# A helical minibinder against a carboxymuconolactone decarboxylase family protein

A lone histidine sits among the tyrosines and aliphatic side chains of the site on this target, a carboxymuconolactone decarboxylase family protein from Alphaproteobacteria. The site spans a helical core, the N-terminal segment and a loop near the C-terminus. The binder has 90 residues and meets it with two helices.

Target sequence: MPNLLDKDSPLDLRSREIVILRTTANRGCEYEWGVHVAIFGEAAKLTKEQVHATVVDNPTCWTSSELRLIQAVDQLCKQAVLHDNVQEQFITDWDTKEQLEILALVGNYTTISLVANVAGLPSEPFATRFPLKGSG

Starting binder: DIPYNAKANSNFSSAIFERMLDSMDEQLDILEELYNEVNEEKEEAEEEGEDEELIEELQDLLDAIQILYGVLKEAKDEVKAMYKKWKELQ

All structures, and all judgments of whether binding rises, falls or holds, are computed rather than measured. Each variant is made from, and compared with, the working design, meaning the best one so far.

## The target's N-terminal segment and helical core

As a result of Y35M+I67Y, much predicted affinity is lost. In the starting binder, Y35 on the first helix lies against target P2 and L4, while I67 on the second nestles among target P10, K97 and E101. The variant cannot be placed with confidence, so its contacts are unknown. A tyrosine may be too bulky at 67, but either replacement could be responsible.

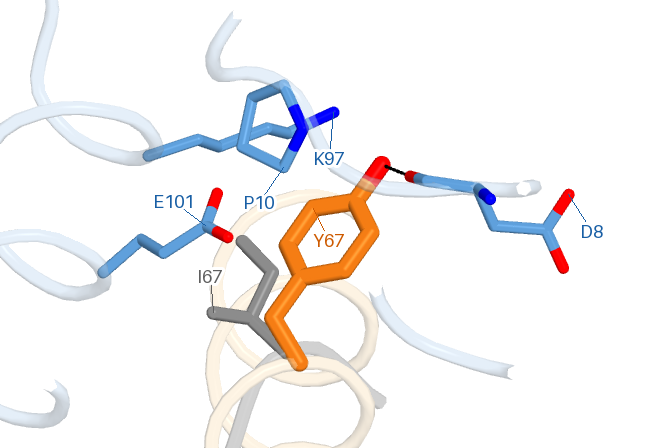
I67Y beside target D8, P10, K97 and E101, with the old side chain gray, the new one orange and target residues blue, as in all close-ups. Only one of the repeated predictions is pictured each time, with dashes for its possible hydrogen bonds; some don't hold up in repeat predictions, and the text doesn't count them.

With V71R+L89I, the binder is expected to bind about as tightly. The arginine keeps valine's contacts with target A104 and L105 and forms a salt bridge with target E101, but it also approaches the like charge of target R16, which may cancel the benefit. Isoleucine at 89 rests on target P122 as leucine does.

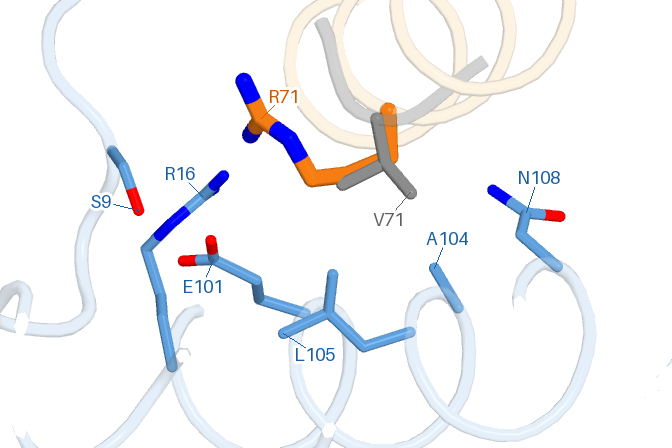
V71R among target R16, E101, A104, L105 and N108.

Consider E32M+L68D. Relative to the working design, predicted affinity is lowered. Methionine at binder position 32 covers target M1 and L4 just as glutamate does. Aspartate at 68, however, gives up leucine's contact with target L100 and only grazes target A104. Trading a hydrophobic contact for a charge is the likelier cause.

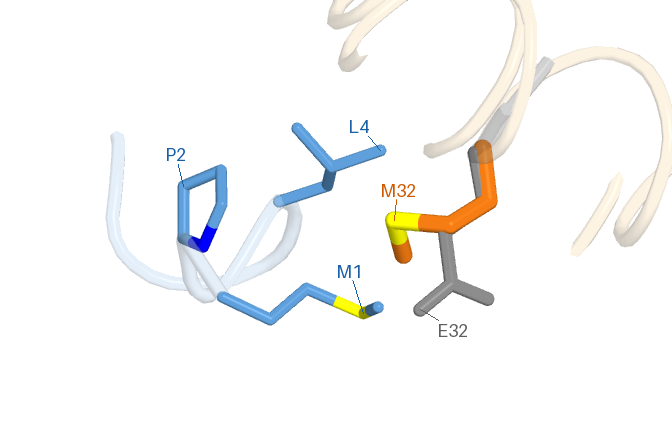
E32M beside target M1, P2 and L4.

As a result of A6K+L68D, modelled affinity is lost. Binder position 6 only skims the target loop near G120, as either alanine or lysine. This time D68 does reach target L100, but a carboxylate is a poor partner for a leucine. Two losses sharing L68D point toward that replacement, although it is never tested alone.

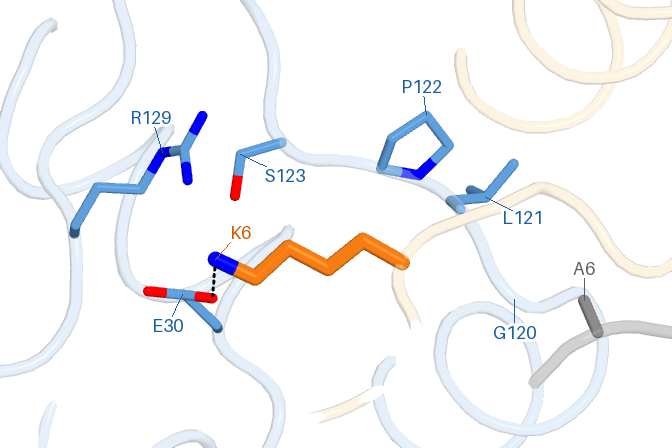
A6K near target G120 and P122, with the old binder laid onto the new pose.

## The two ends of the interface

With N39W+A81F, the binder is expected to bind more tightly. Neither original side chain touches the target consistently. On the first helix, W39 now lies against target P2, which binder Y35 releases, while on the second, F81 brushes target Y31 and E124. The rings plausibly cover exposed surface at opposite ends of the site, though their shares cannot be separated. Both enter the working design.

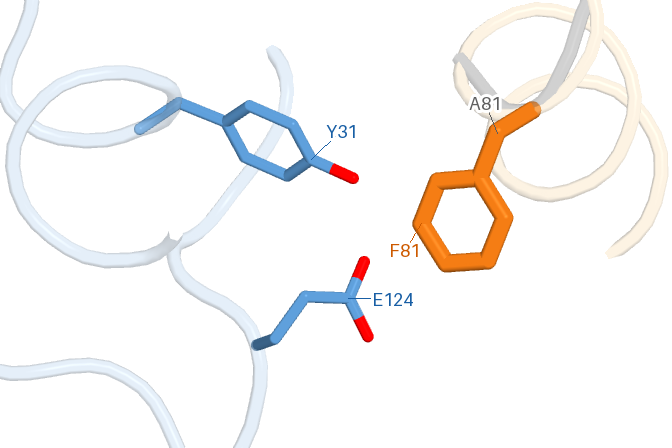
A81F near target Y31 and E124.

Consider V79L+K85Y. The computed affinity of this binder is raised. V79 scarcely reaches target I112, whereas the longer leucine settles on target V115. Tyrosine at 85 gives up lysine's salt bridge with target E124, but lies against target Y31, L121, S123, E124 and P125 and hydrogen-bonds to the S123 backbone. A broad ring with a polar tip appears well suited to this loop. Both replacements are carried forward.

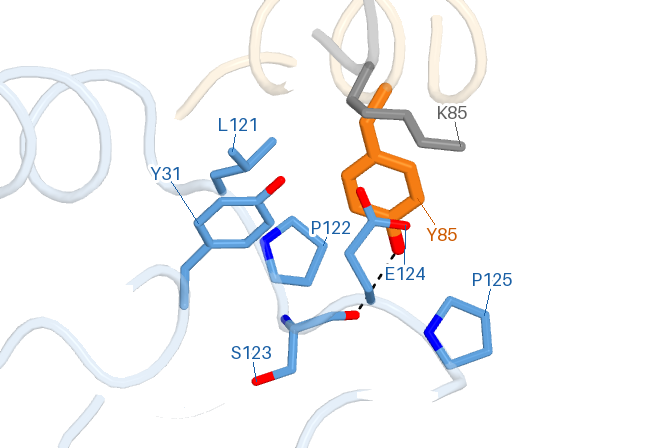
K85Y with target Y31 and the loop from L121 to P125.

As a result of D63E+Q66R, predicted affinity is neither gained nor lost. Binder E63 still touches target K97 but lacks aspartate's salt bridge. R66 stays on target L4, adds contact with K7, and hydrogen-bonds to the target backbone at K7 and D8 instead of D6. These exchanges may balance, and the working design is unchanged.

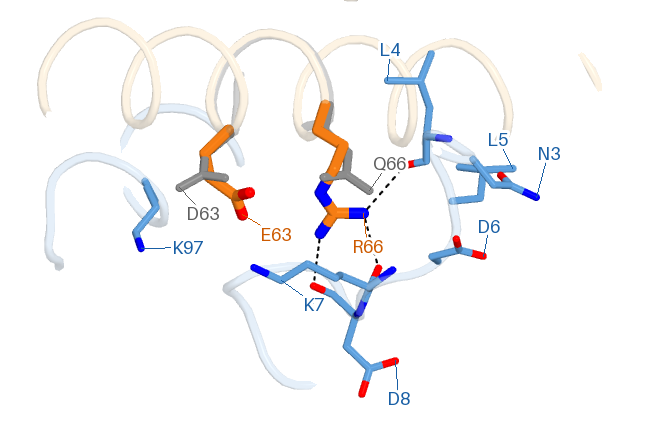
D63E and Q66R with target L4, D6, K7, D8 and K97.

With Y4H+L89E, the binder is expected to bind just as tightly. Position 4, in a binder loop, has no lasting target contact as either residue. Glutamate at 89 leans on target P122 as leucine and isoleucine do, suggesting that this peripheral position tolerates even a charge.

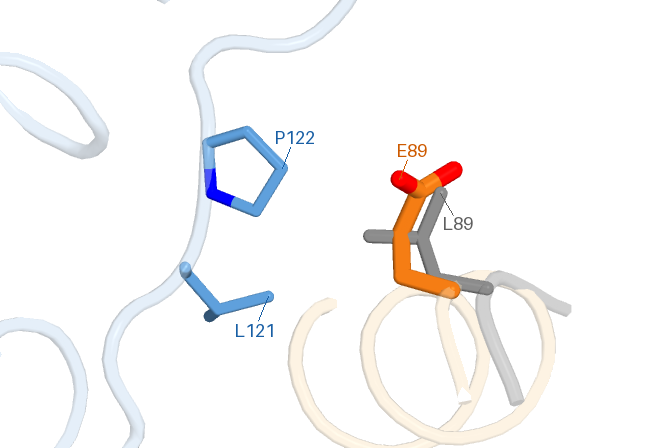
L89E beside target L121 and P122.

## Along the binder's second helix

Consider E74D+Y85L. Relative to the working design, predicted affinity is lowered sharply. The shorter aspartate at 74 preserves the salt bridge with target R16. Leucine at 85 retains only target Y31, losing the contacts along the loop and the backbone hydrogen bond. That loss is the more evident explanation, although E74D may contribute.

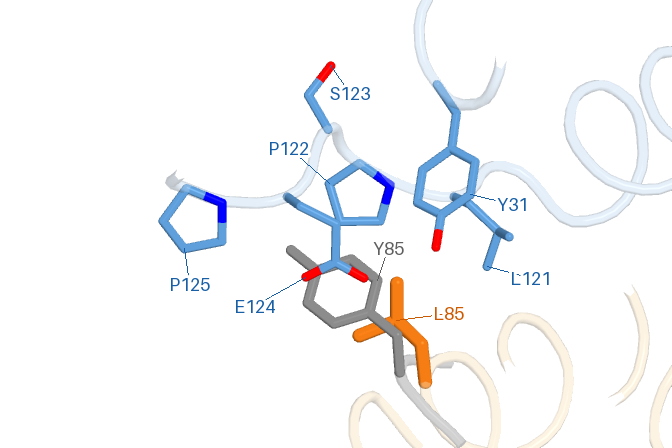
Y85L with target Y31 and the loop from L121 to P125.

As a result of E32T+L68F, computed affinity is lost. Threonine at binder position 32 makes only slight contact with target L4, which glutamate packs against. Phenylalanine at 68 shifts from target L100 to A104. Either change could matter, but hydrophobicity alone may not be enough at 68.

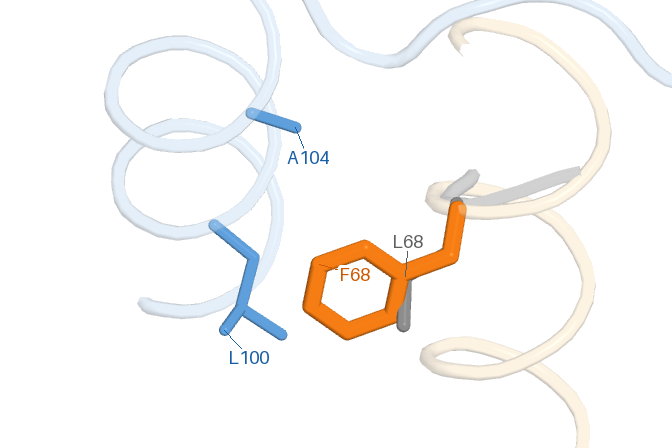
L68F beside target L100 and A104.

With I67K+E78D, the binder is expected to bind far less tightly. In the working design, I67 fits among target P10, K97, L100 and E101. Lysine keeps only P10 and hydrogen-bonds to the backbone of target D8. Binder D78 still hydrogen-bonds to the site's histidine, target H36, and also to target Y109, so the vacated niche at 67 is the more probable cause.

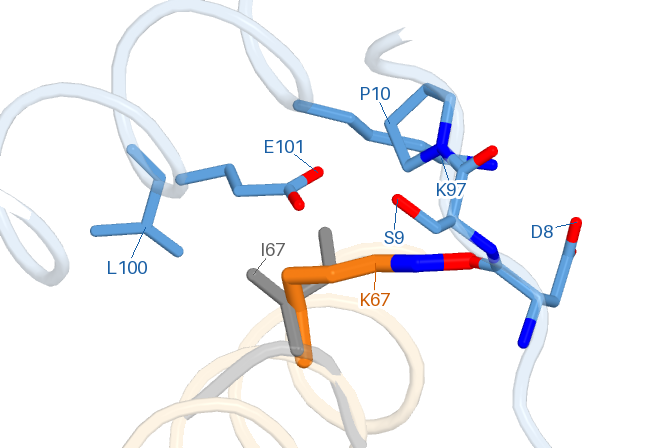
I67K among target D8, P10, K97, L100 and E101.

Consider Y4I+K73L. The modelled affinity is neither raised nor lowered. Binder position 4 again stays clear of the target. Leucine at 73 sits against target L5, which lysine only grazes in the working design, while binder A75 loses touch with target I112. The firmer contact with L5 brings no evident net benefit.

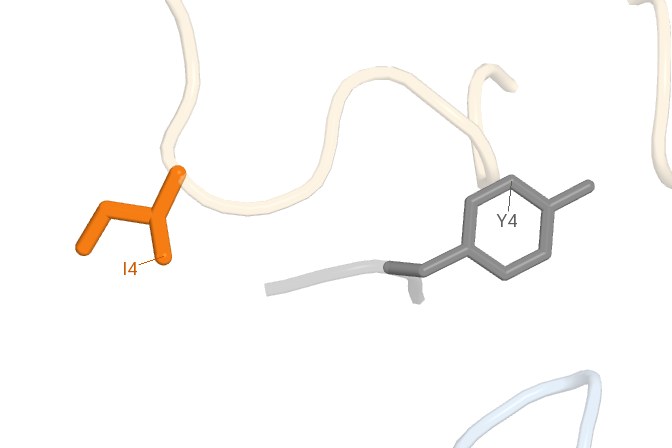
Y4I, with the old binder laid onto the new pose and no target residue close enough to draw.

As a result of I67T+L68F, predicted affinity is lost. Threonine is branched like isoleucine but smaller and polar, and it holds target L100 and E101 while releasing P10 and K97. Binder F68 touches both target L100 and A104, yet the wider contact does not rescue the pair. The niche at 67 is probably underfilled, and the ring at 68 may add its own cost.

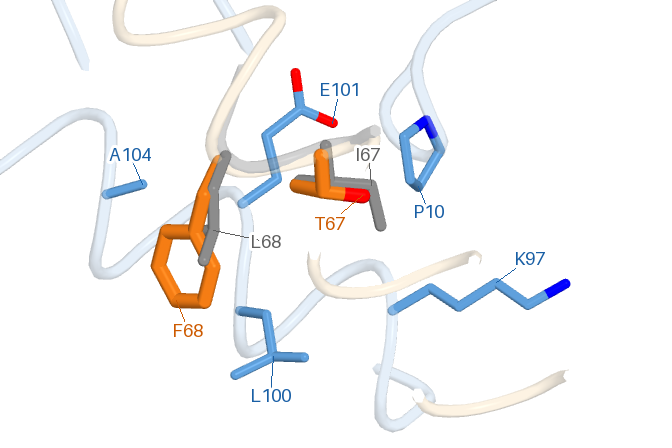
I67T and L68F with target P10, K97, L100, E101 and A104.

With Q66N+Y85I, the binder is expected to bind much less tightly. The shorter asparagine loses glutamine's hydrogen bond to the backbone of target D6 and hardly reaches target L4. Isoleucine at 85 only brushes target Y31, L121 and E124, with no hydrogen bond. Both side chains seem too short for their partners.

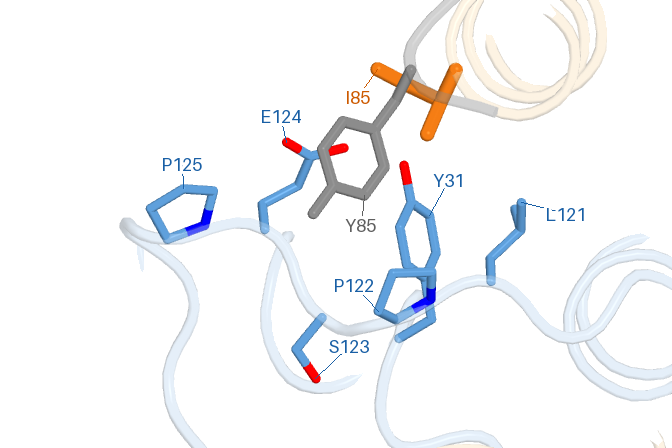
Y85I with target Y31 and the loop from L121 to P125.

Consider K73A+Y85L. Relative to the working design, computed affinity is lowered. Alanine at 73 removes only a marginal contact with target L5, while leucine at 85 again keeps just target Y31. Elsewhere, binder N9 gains hydrogen bonds to the target backbone at V118 and A119. These may help explain why the drop is smaller than with E74D+Y85L.

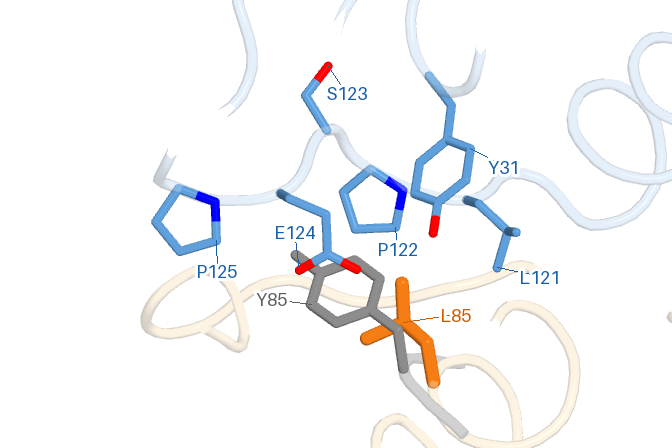
Y85L, here paired with K73A, beside target Y31, L121, S123, E124 and P125.

As a result of E32V+I67D, a large amount of predicted affinity is lost. Valine at binder position 32 touches target M1 instead of L4. Aspartate at 67 keeps only target P10, and it brings a negative charge to a position that borders target E101. As with lysine, a charged group seems a poor substitute for isoleucine's hydrocarbon surface.

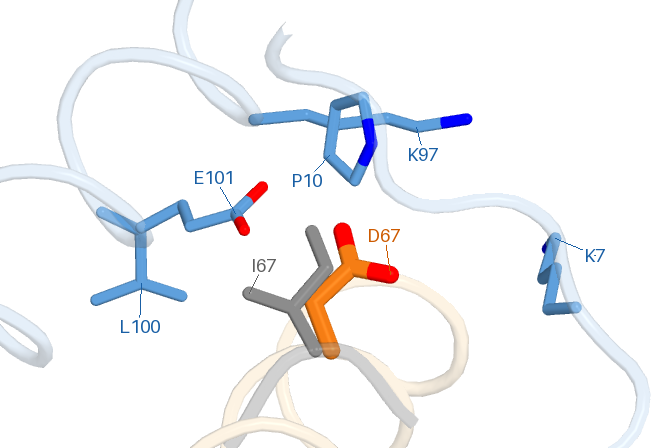
I67D among target P10, K97, L100 and E101.

With L68Y+Y85H, the binder is expected to bind less tightly. Tyrosine at 68 spans target L100 and A104, as phenylalanine can. Histidine at 85 keeps target Y31 and E124 and hydrogen-bonds to E124 and the P122 backbone, but no longer covers L121, S123 or P125. The smaller ring may replace tyrosine only in part, though the added bulk at 68 could also be responsible.

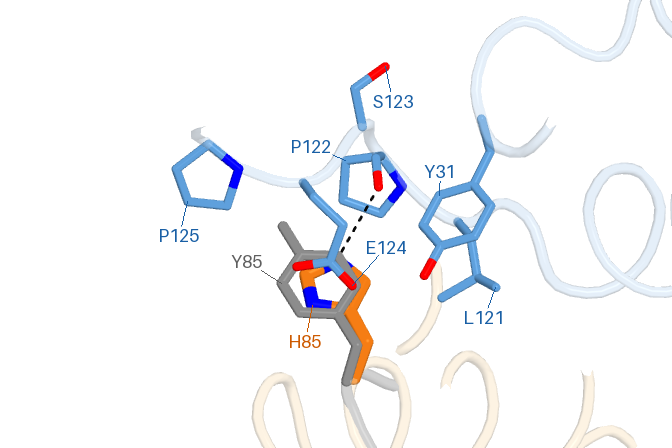
Y85H with target Y31 and the loop from L121 to P125.

## The surface from target H36 to V115

Consider M20Q+M82A. The predicted affinity of this binder is raised. Glutamine at 20, on the first helix, keeps methionine's contact with target T111 and adds V115. Alanine at 82, on the second, retains target Y31 but gives up I112, A116 and L121. The contacts do not readily explain the gain, though a smaller residue might ease crowding between binder L79 and Y85. Both replacements join the working design.

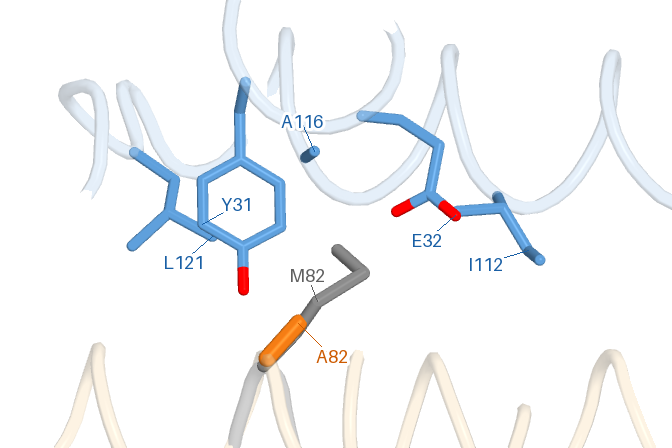
M82A among target Y31, I112, A116 and L121.

As a result of I30A+E78D, modelled affinity is neither gained nor lost. Binder position 30 makes no persistent contact before or after. D78 preserves the hydrogen bonds to target H36 and Y109 and, like glutamate, lies near the like charge of target E32. Either acid appears to serve, which supports attributing the I67K+E78D loss to the lysine. This pair is not retained.

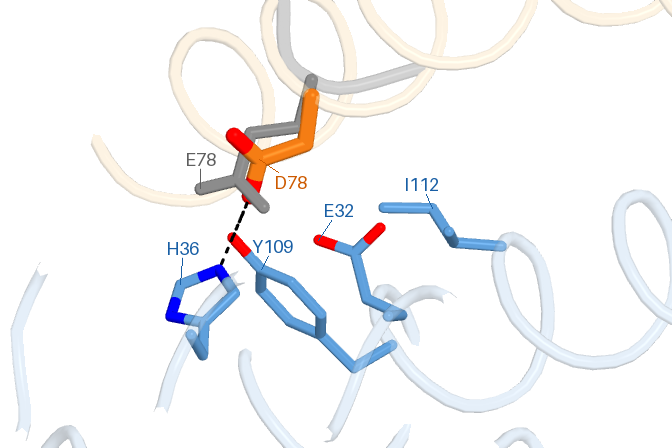
E78D with target E32, H36, Y109 and I112.

## What the target favors

The best design carries M20Q+N39W+V79L+A81F+M82A+K85Y. It is predicted to bind far better than the starting binder, with a confidently modelled interface.

Final binder: DIPYNAKANSNFSSAIFERQLDSMDEQLDILEELYNEVWEEKEEAEEEGEDEELIEELQDLLDAIQILYGVLKEAKDELKFAYKYWKELQ

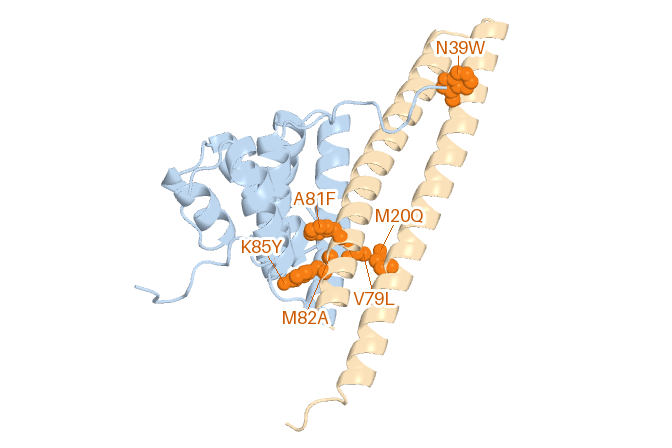
The final complex, with the target pale blue, the binder pale orange and side chains that differ from the start as orange spheres.

Because replacements come in pairs, preferences at single positions are inferences. The predictions most consistently favor three residues on the binder's second helix: isoleucine at 67, filling the niche among target P10, K97, L100 and E101; leucine at 68, against target L100; and tyrosine at 85, spanning target Y31 and the L121 to P125 loop while hydrogen-bonding to its backbone.

Around these, they favor aromatic residues at binder positions 39 and 81, leucine at 79 against target V115, and glutamine at 20 together with alanine at 82. Either acid at 78 can engage target H36 and Y109, and a long polar residue at 66 reaches the target's N-terminal backbone. Binder positions 4, 30, 71, 73 and 89 appear more permissive.

The changes to avoid, on these predictions, are charged, polar or aromatic residues at 67, aspartate or a ring at 68, and an aliphatic side chain or smaller ring in place of the tyrosine at 85.